Engineer: The target is a DUF3077 domain-containing protein from Pseudomonas.

Target sequence: MDDQASTVADTLELLHLKQVAIRAALEELSLWVSHRGSVHIHENVMAALAILDIHAEAISSGLERLRA

Starting minibinder: SNRVKKRIKKGLKRLIKLAKRLKKKKSGKNKKKVEKLIKEMEKAKDKVESSDDDDDPDEIIEFIITFLKLIIKVFDLLNA

Predicted structure:
């Protein structure tokens, strides 16, 4: 594996981890919103995050194949 | 919440694994910087693991901010 390909894989993994951090913040904020009584907003946010999780798993799988 | 803390912990474990790989590619001063950063990540992971289950949201957000700062520091060393 050349250095350029290795650097691309590392950069993509860092972007993936950044998305993971953003998702964590959104979930925590969404829980706070639910606690204040806006349950429907919380439910809608969690539905969107579930879709993000499917895409994140596909990205993680692609990163594993890229490094294999 | 406990779910959010589990995600942060899992992210830190992945970041540590990446940083250990980066350490093998670096030498001298930059390798020492990566080693120091790995120790910071382990400390952050231990703090998340030891926190109470009923943590106040401010503490959870602090864990997320710490994680983001560590990601940025690895980004800087990747290109050094």
């Amino acid at each position: 594996m050349d250095d350029q390909a290795s650097t691309v894989a590392d950069t993509l993994e860092l972007l993936h981890l950044k998305q993971v951090a953003i998702r964590a913040a959104l979930e925590e904020l969404s829980l706070w919103v639910s606690h204040r009584g806006s349950v429907h907003i919380h439910e809608n946010v969690m539905a969107a995050l579930a879709i993000l999780d499917i895409h994140a798993e596909a990205i993680s799988s692609g990163l594993e194949r890229l490094r294999a | 919440s406990n779910r959010v803390k589990k995600r942060i912990k899992k992210g830190l474990k992945r970041l540590i694994k990446l940083a250990k790989r980066l350490k093998k590619k670096k030498s001298g001063k930059n390798k020492k910087k990566v080693e120091k950063l790995i120790k910071e990540m382990e400390k952050a992971k231990d703090k998340v693991e030891s926190s109470d289950d009923d943590d106040d949201p401010d503490e959870i957000i602090e864990f997320i901010i710490t994680f983001l700062k560590l990601i940025i520091k690895v980004f800087d060393l990747l290109n050094a």

Analyst: All structures and binding outcomes here are model predictions, so experiments might show something different.

Engineer: What happens with I8Q, L18F and I61T in the binder?

Analyst: That design is predicted to bind much more weakly. L18, on the binder's helix 1, originally rests against target E13 and L14, while I8 and I61 only graze target A24 and E28. The variant cannot be placed reliably, so the cause is unclear. The starting design remains our template, the best so far.

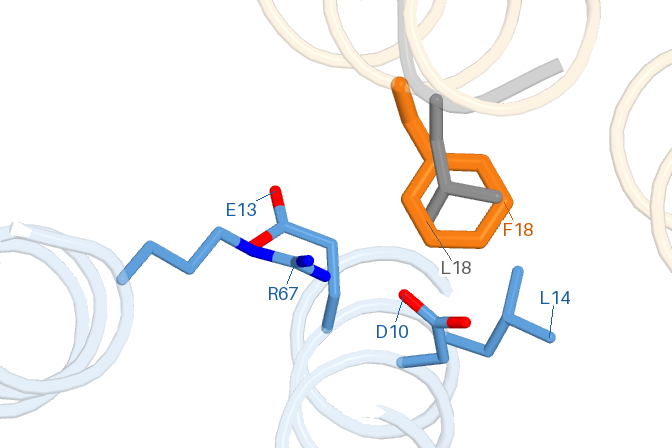
L18F is shown with target D10, E13, L14 and R67, with the old side chain gray, the new one orange and target residues blue. Dashes in these pictures mark polar contacts in a single prediction; only those that persist from model to model count as bonds in the text.

Engineer: What about R21K, I71A and V74F?

Analyst: By the model, this variant is far less likely to bind. In the template, R21 forms a salt bridge with target E13, and I71 and V74 on helix 3 both meet target L14. Shrinking one hydrophobic side chain while enlarging its neighbor may spoil that fit, but no dependable complex emerges to show it.

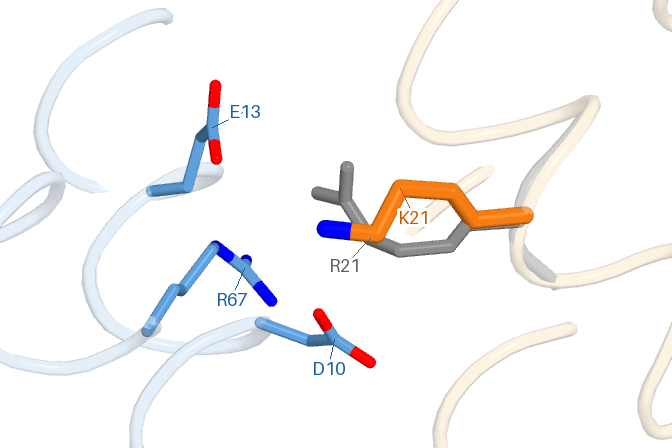
R21K is overlaid on the earlier design's pose, with target D10, E13 and R67.

Engineer: And R14K, I60V and F75A?

Analyst: Predicted binding is about the same, so the template stays. K14 keeps the arginine's contact with target L17 and hydrogen bond to S60, but loses its salt bridge to E13. V60 still meets target E28. A75 only brushes target L14, where the phenylalanine lay, and binder I71 gains contact with target K18.

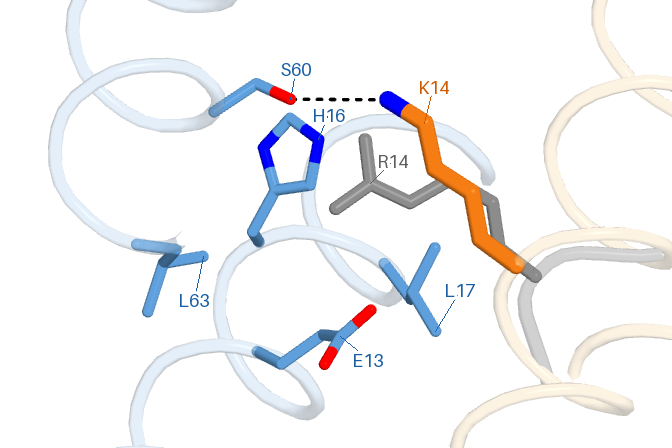
R14K is shown with target E13, H16, L17, S60 and L63.

Engineer: How do L18Q, K25N and L68F fare?

Analyst: Together they are predicted to diminish binding, and are dropped. Glutamine puts a polar group where leucine met target L14. Asparagine removes the charge that paired with target D10, and phenylalanine adds bulk opposite target A21. Any of these could matter, since the variant's placement is uncertain.

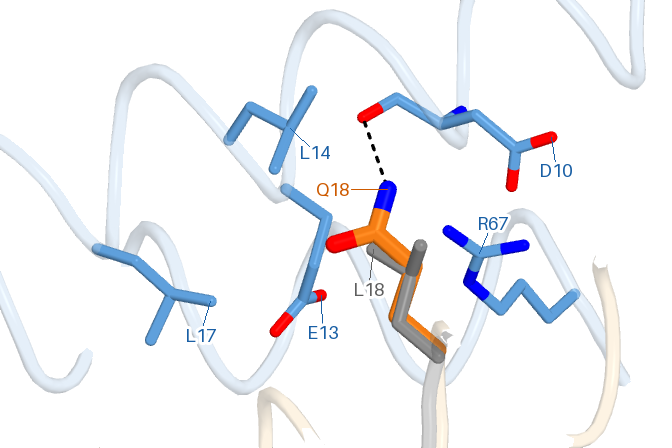
L18Q is shown with target D10, E13, L14, L17 and R67.

Engineer: What does F75Q do alone?

Analyst: It is predicted to boost binding, and joins the template. The glutamine on helix 3 preserves contact with target L14 and adds a hydrogen bond to target K18. Binder I71 also reaches that lysine, but it did so in the F75A round without a net gain. That suggests the benefit comes from a side chain that can both lie against the leucine and accept a hydrogen bond.

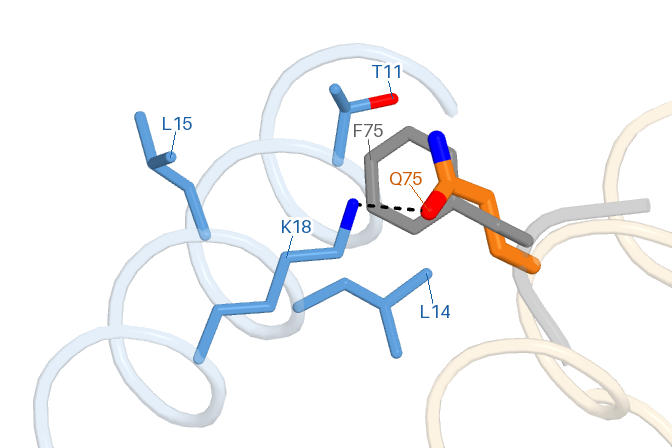
F75Q is shown with target T11, L14, L15 and K18.

Engineer: On that template, what about R3L, I64E and L78A?

Analyst: The result is expected to be a much weaker binder. R3 had a salt bridge with target E27, L78 touched target D10, and I64 covered target A21, A24 and A25. Burying a carboxylate against those alanines is plausibly costly, though there is no trustworthy structure and the substitutions aren't separated.

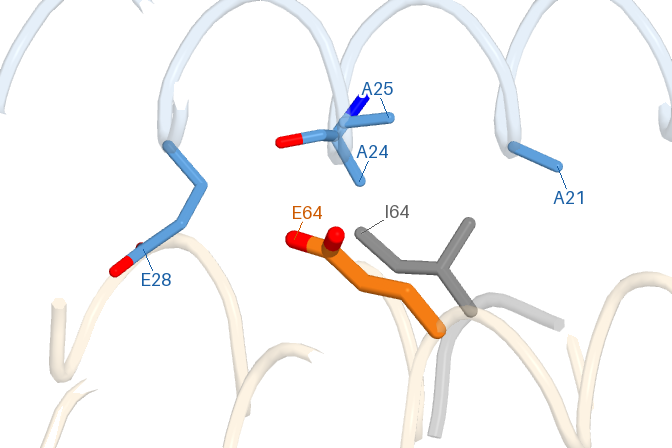
I64E is shown with target A21, A24, A25 and E28.

Engineer: And K25L by itself?

Analyst: The design is predicted to bind more weakly, so lysine stays. From helix 1, K25 hydrogen-bonds to target S6 and forms a salt bridge with D10. Leucine can do neither and finds no lasting contact, which probably explains the loss in this template.

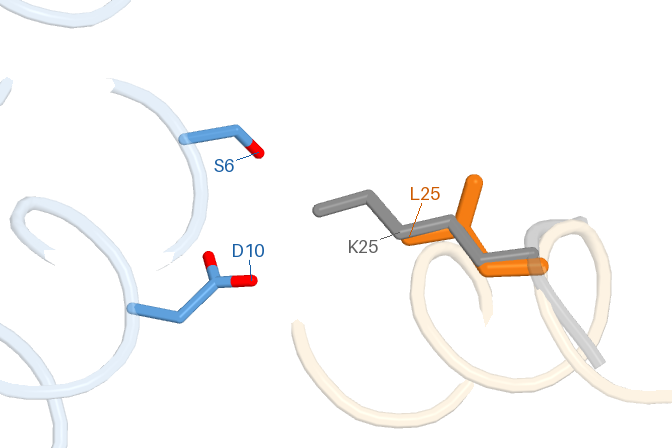
K25L is shown with target S6 and D10.

Engineer: What about K10R?

Analyst: Predicted binding is essentially unchanged, and the substitution isn't kept. Neither side chain at this helix 1 position engages the target consistently, and the charge is the same.

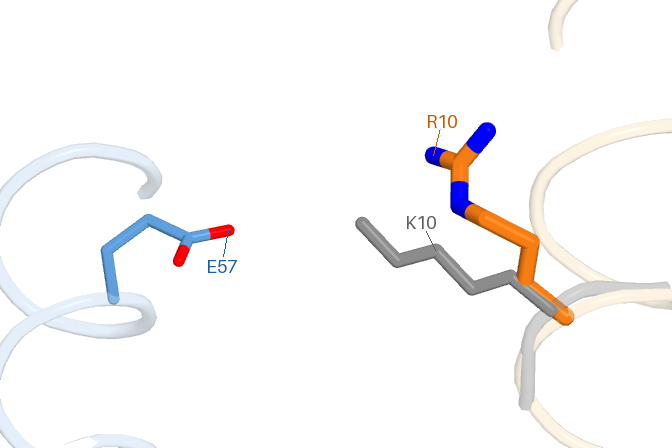
K10R is shown with target E57.

Engineer: How does the round with L18M, K25Y and P57V turn out?

Analyst: The model makes that design less likely to bind. M18 retains target E13 and L14 and adds D10, while V57 retains target E28 and adds W32. However, Y25 loses the lysine's links to target S6 and D10, and binder I61 leaves target E28. The losses may outweigh the added contacts, and the template stands.

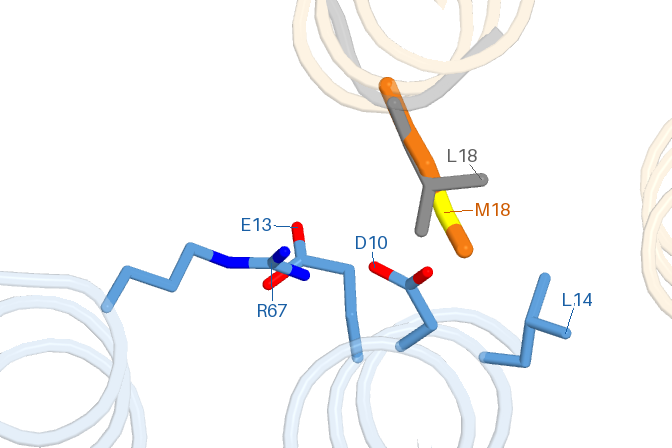
L18M is shown with target D10, E13, L14 and R67.

Engineer: What about R7M, K25E and F67V?

Analyst: This variant is expected to bind about as well as the template, which stays. M7 still lies against target R23, giving up salt bridges to E27 and D53 but also removing a positive charge beside that arginine. E25 loses the pairing with target D10, and V67 no longer reaches target L17 or A21.

Meanwhile, binder I8 settles against target A21 and A24, and I61 reaches target L29. Those gains may compensate, so losing K25 doesn't always lower predicted binding.

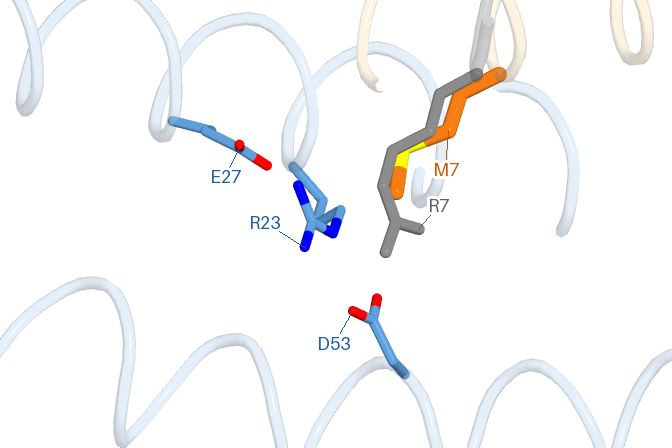
R7M is shown with target R23, E27 and D53.

Engineer: And R3P, K25M and V74I?

Analyst: That combination is predicted to diminish binding and is set aside. P3 and M25 give up salt bridges to target E27 and D10, and I74 only skims target L14. Binder S1 and P57 also lose their hold on target E28. Proline might disturb the start of helix 1, but its effect isn't isolated.

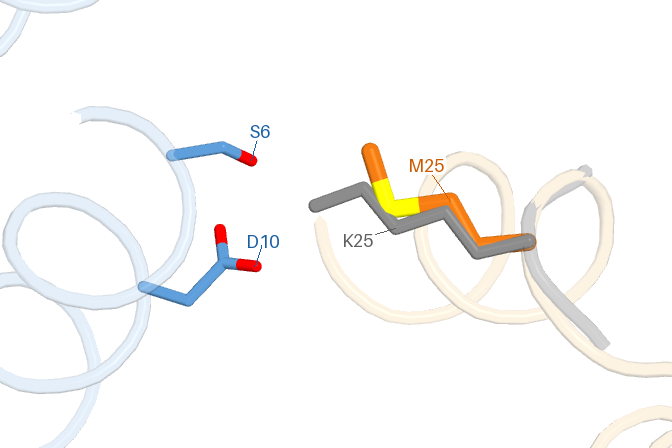
K25M is shown with target S6 and D10.

Engineer: What does R21Y do?

Analyst: It is predicted to diminish binding sharply, so arginine stays. In this template, R21 lies along target R67 despite their like charges, whereas tyrosine hardly reaches it. Binder P57 also loses target E28, and F67 loses target L17. These distant changes suggest that the binder shifts, though the contacts don't fully explain so large a drop.

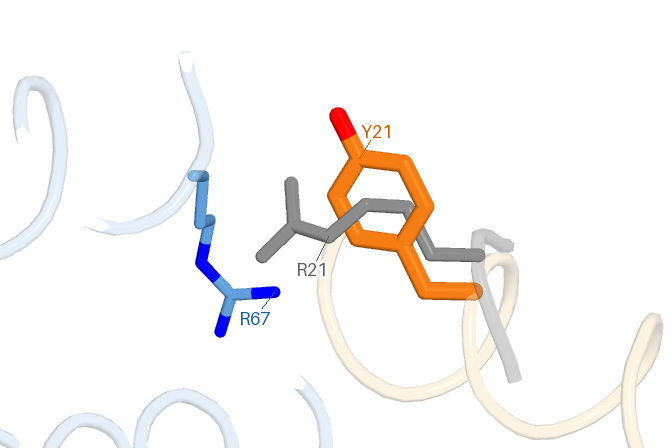
R21Y is shown with target R67.

Engineer: How about R7K, G11D and I61Y?

Analyst: The model rates this design far less likely to bind, and gives it no reliable position on the target. In the template, R7 bridges to target E27 and D53, I61 meets target E28, and G11 sits just within reach of target L17. Aspartate would add bulk and charge beside that leucine, which is one possible cause. None is kept.

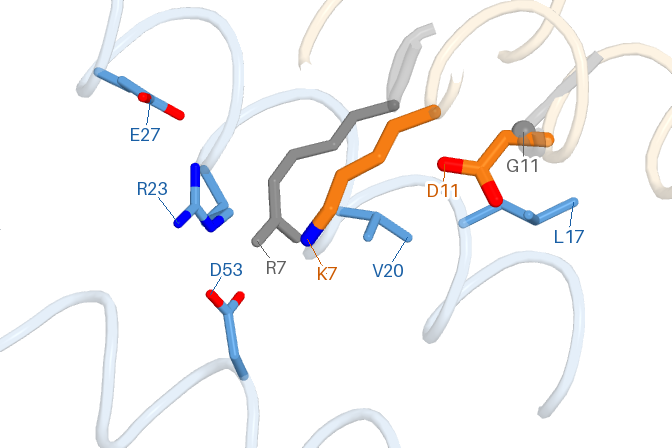
R7K and G11D are shown with target L17, V20, R23, E27 and D53.

Engineer: And I71Y alone?

Analyst: It is expected to give a much weaker binder, so isoleucine stays. I71 fits against target L17 and K18 in the middle of the interface. The variant has no convincing bound arrangement, but a long ring with a polar tip probably fits this spot poorly. The earlier loss involving I71A is also consistent with a preference for a medium-sized hydrophobic residue.

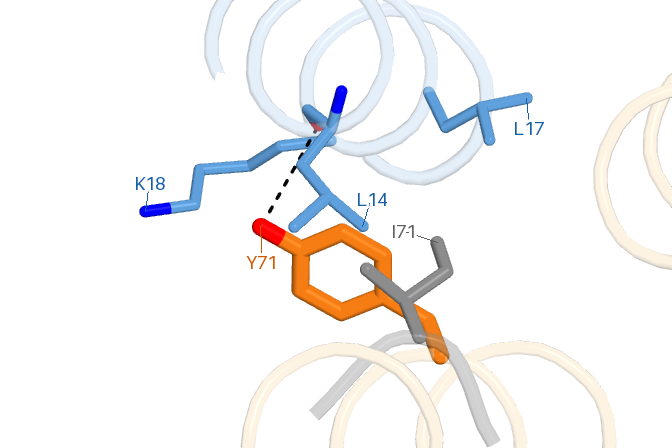
I71Y is shown with target L14, L17 and K18.

Engineer: What happens with K25R, P57Y and V74A?

Analyst: The design is predicted to bind more tightly, and all three enter the template. At the start of helix 3, proline touched only target E28. Tyrosine also lies against target L31 and W32 and hydrogen-bonds to H35, which suits an aromatic ring bearing a hydroxyl.

R25 only grazes target D3 and S6, and A74 has little contact with target L14. Binder I71 picks up that leucine and L78 gains target T7 and T11, while Q75 loses its hydrogen bond to target K18. Y57 makes the most visible gains, but the credit belongs to the set.

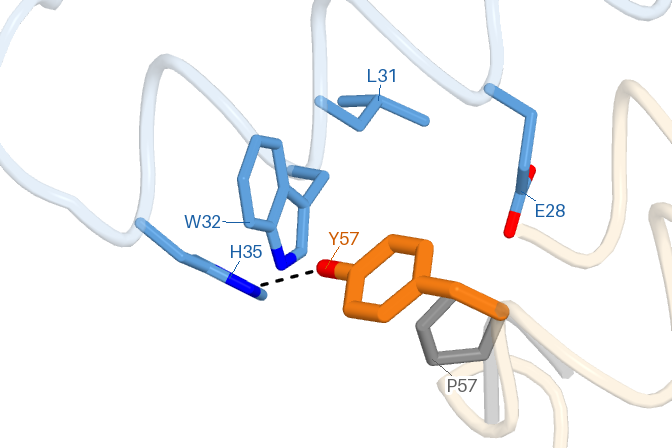
P57Y is shown with target E28, L31, W32 and H35.

Engineer: From there, what does A74Y do?

Analyst: That variant is predicted to bind far more weakly, so alanine stays. Tyrosine makes fuller contact with target L14, and binder Q75 regains its bond to target K18. On helix 1, however, R14 loses hydrogen bonds to target H16 and S60, and L18 loses target D10. The ring may act as a wedge, improving local contact while displacing the neighboring helix.

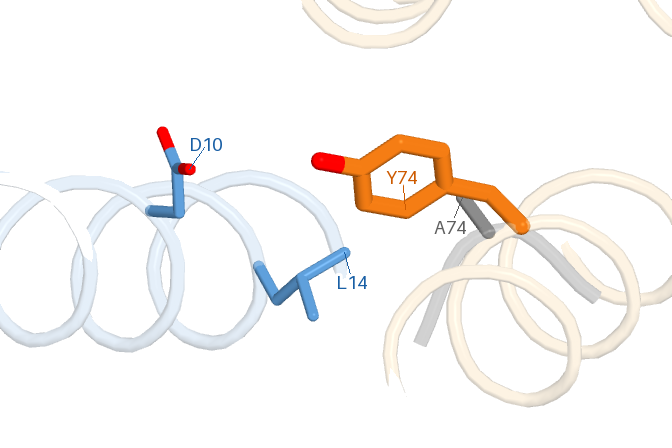
A74Y is shown with target D10 and L14.

Engineer: What about D56S, F67W and L78N?

Analyst: This is expected to be a stronger binder, and all three are kept. Loop position 56 has no persistent target contact before or after. On helix 3, W67 covers target V20 and A21, where phenylalanine covered L17 and A21. L78 had rested against target T7, D10 and T11. Asparagine suits that polar patch, hydrogen-bonding to T11 and the backbone of T7 while touching target L14.

Elsewhere, binder R21 pairs with target E13, I61 reaches target L29, and Q75 bonds to target K18. Binder I64 loses target A21, and I71 and Q75 lose target L14. No substitution can be credited alone.

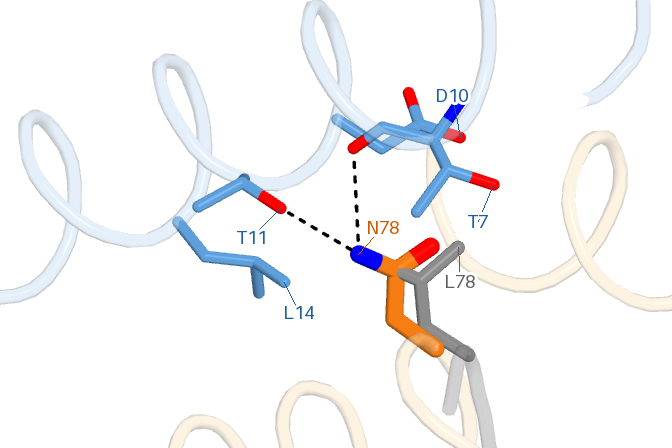
L78N is shown with target T7, D10, T11 and L14.

Engineer: Which design is best overall?

Analyst: The one carrying K25R, D56S, P57Y, F67W, V74A, F75Q and L78N. It is predicted to bind much more tightly than the starting design, with a confidently modelled interface.

Its sequence is: SNRVKKRIKKGLKRLIKLAKRLKKRKSGKNKKKVEKLIKEMEKAKDKVESSDDDDSYDEIIEFIITWLKLIIKAQDLNNA

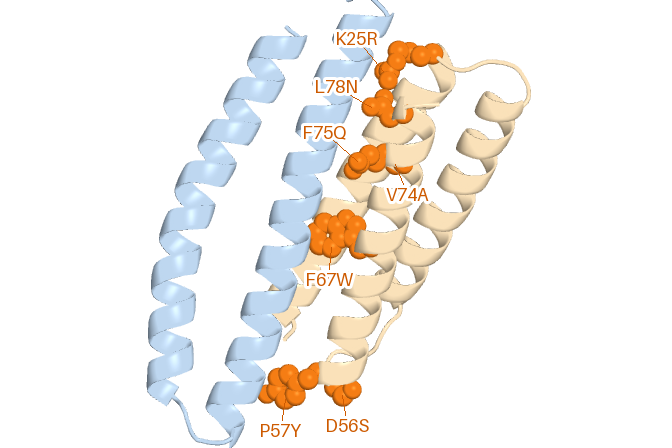
The whole final complex is shown with the target pale blue, the binder pale orange and side chains that differ from the start as orange spheres.

Engineer: So what does this target want from a binder?

Analyst: The predictions favor a hydrophobic center with polar partners around it. On helix 3, I61, I64, W67, L68 and I71 cover the target's face from L17 to L29, while L15 and L18 on helix 1 meet target L17 and L14. At one end, the favored design places an aromatic residue, Y57, beside target W32 and H35. At the other, the amides Q75 and N78 hydrogen-bond to target K18, T7 and T11. Of the retained substitutions, only F75Q shows its benefit alone.

Along helix 1, the predictions favor long, positive side chains: R3 and R7 near target E27, and R14, R21 and R25 near target E13 and D10. Positions 7, 14 and 25 allow some variation in combination with other changes.

They argue most clearly against tyrosine at binder positions 21, 71 and 74, and leucine at 25. More tentatively, they favor keeping 74 small and avoiding acidic residues at 11 and 64, which face hydrophobic parts of the target.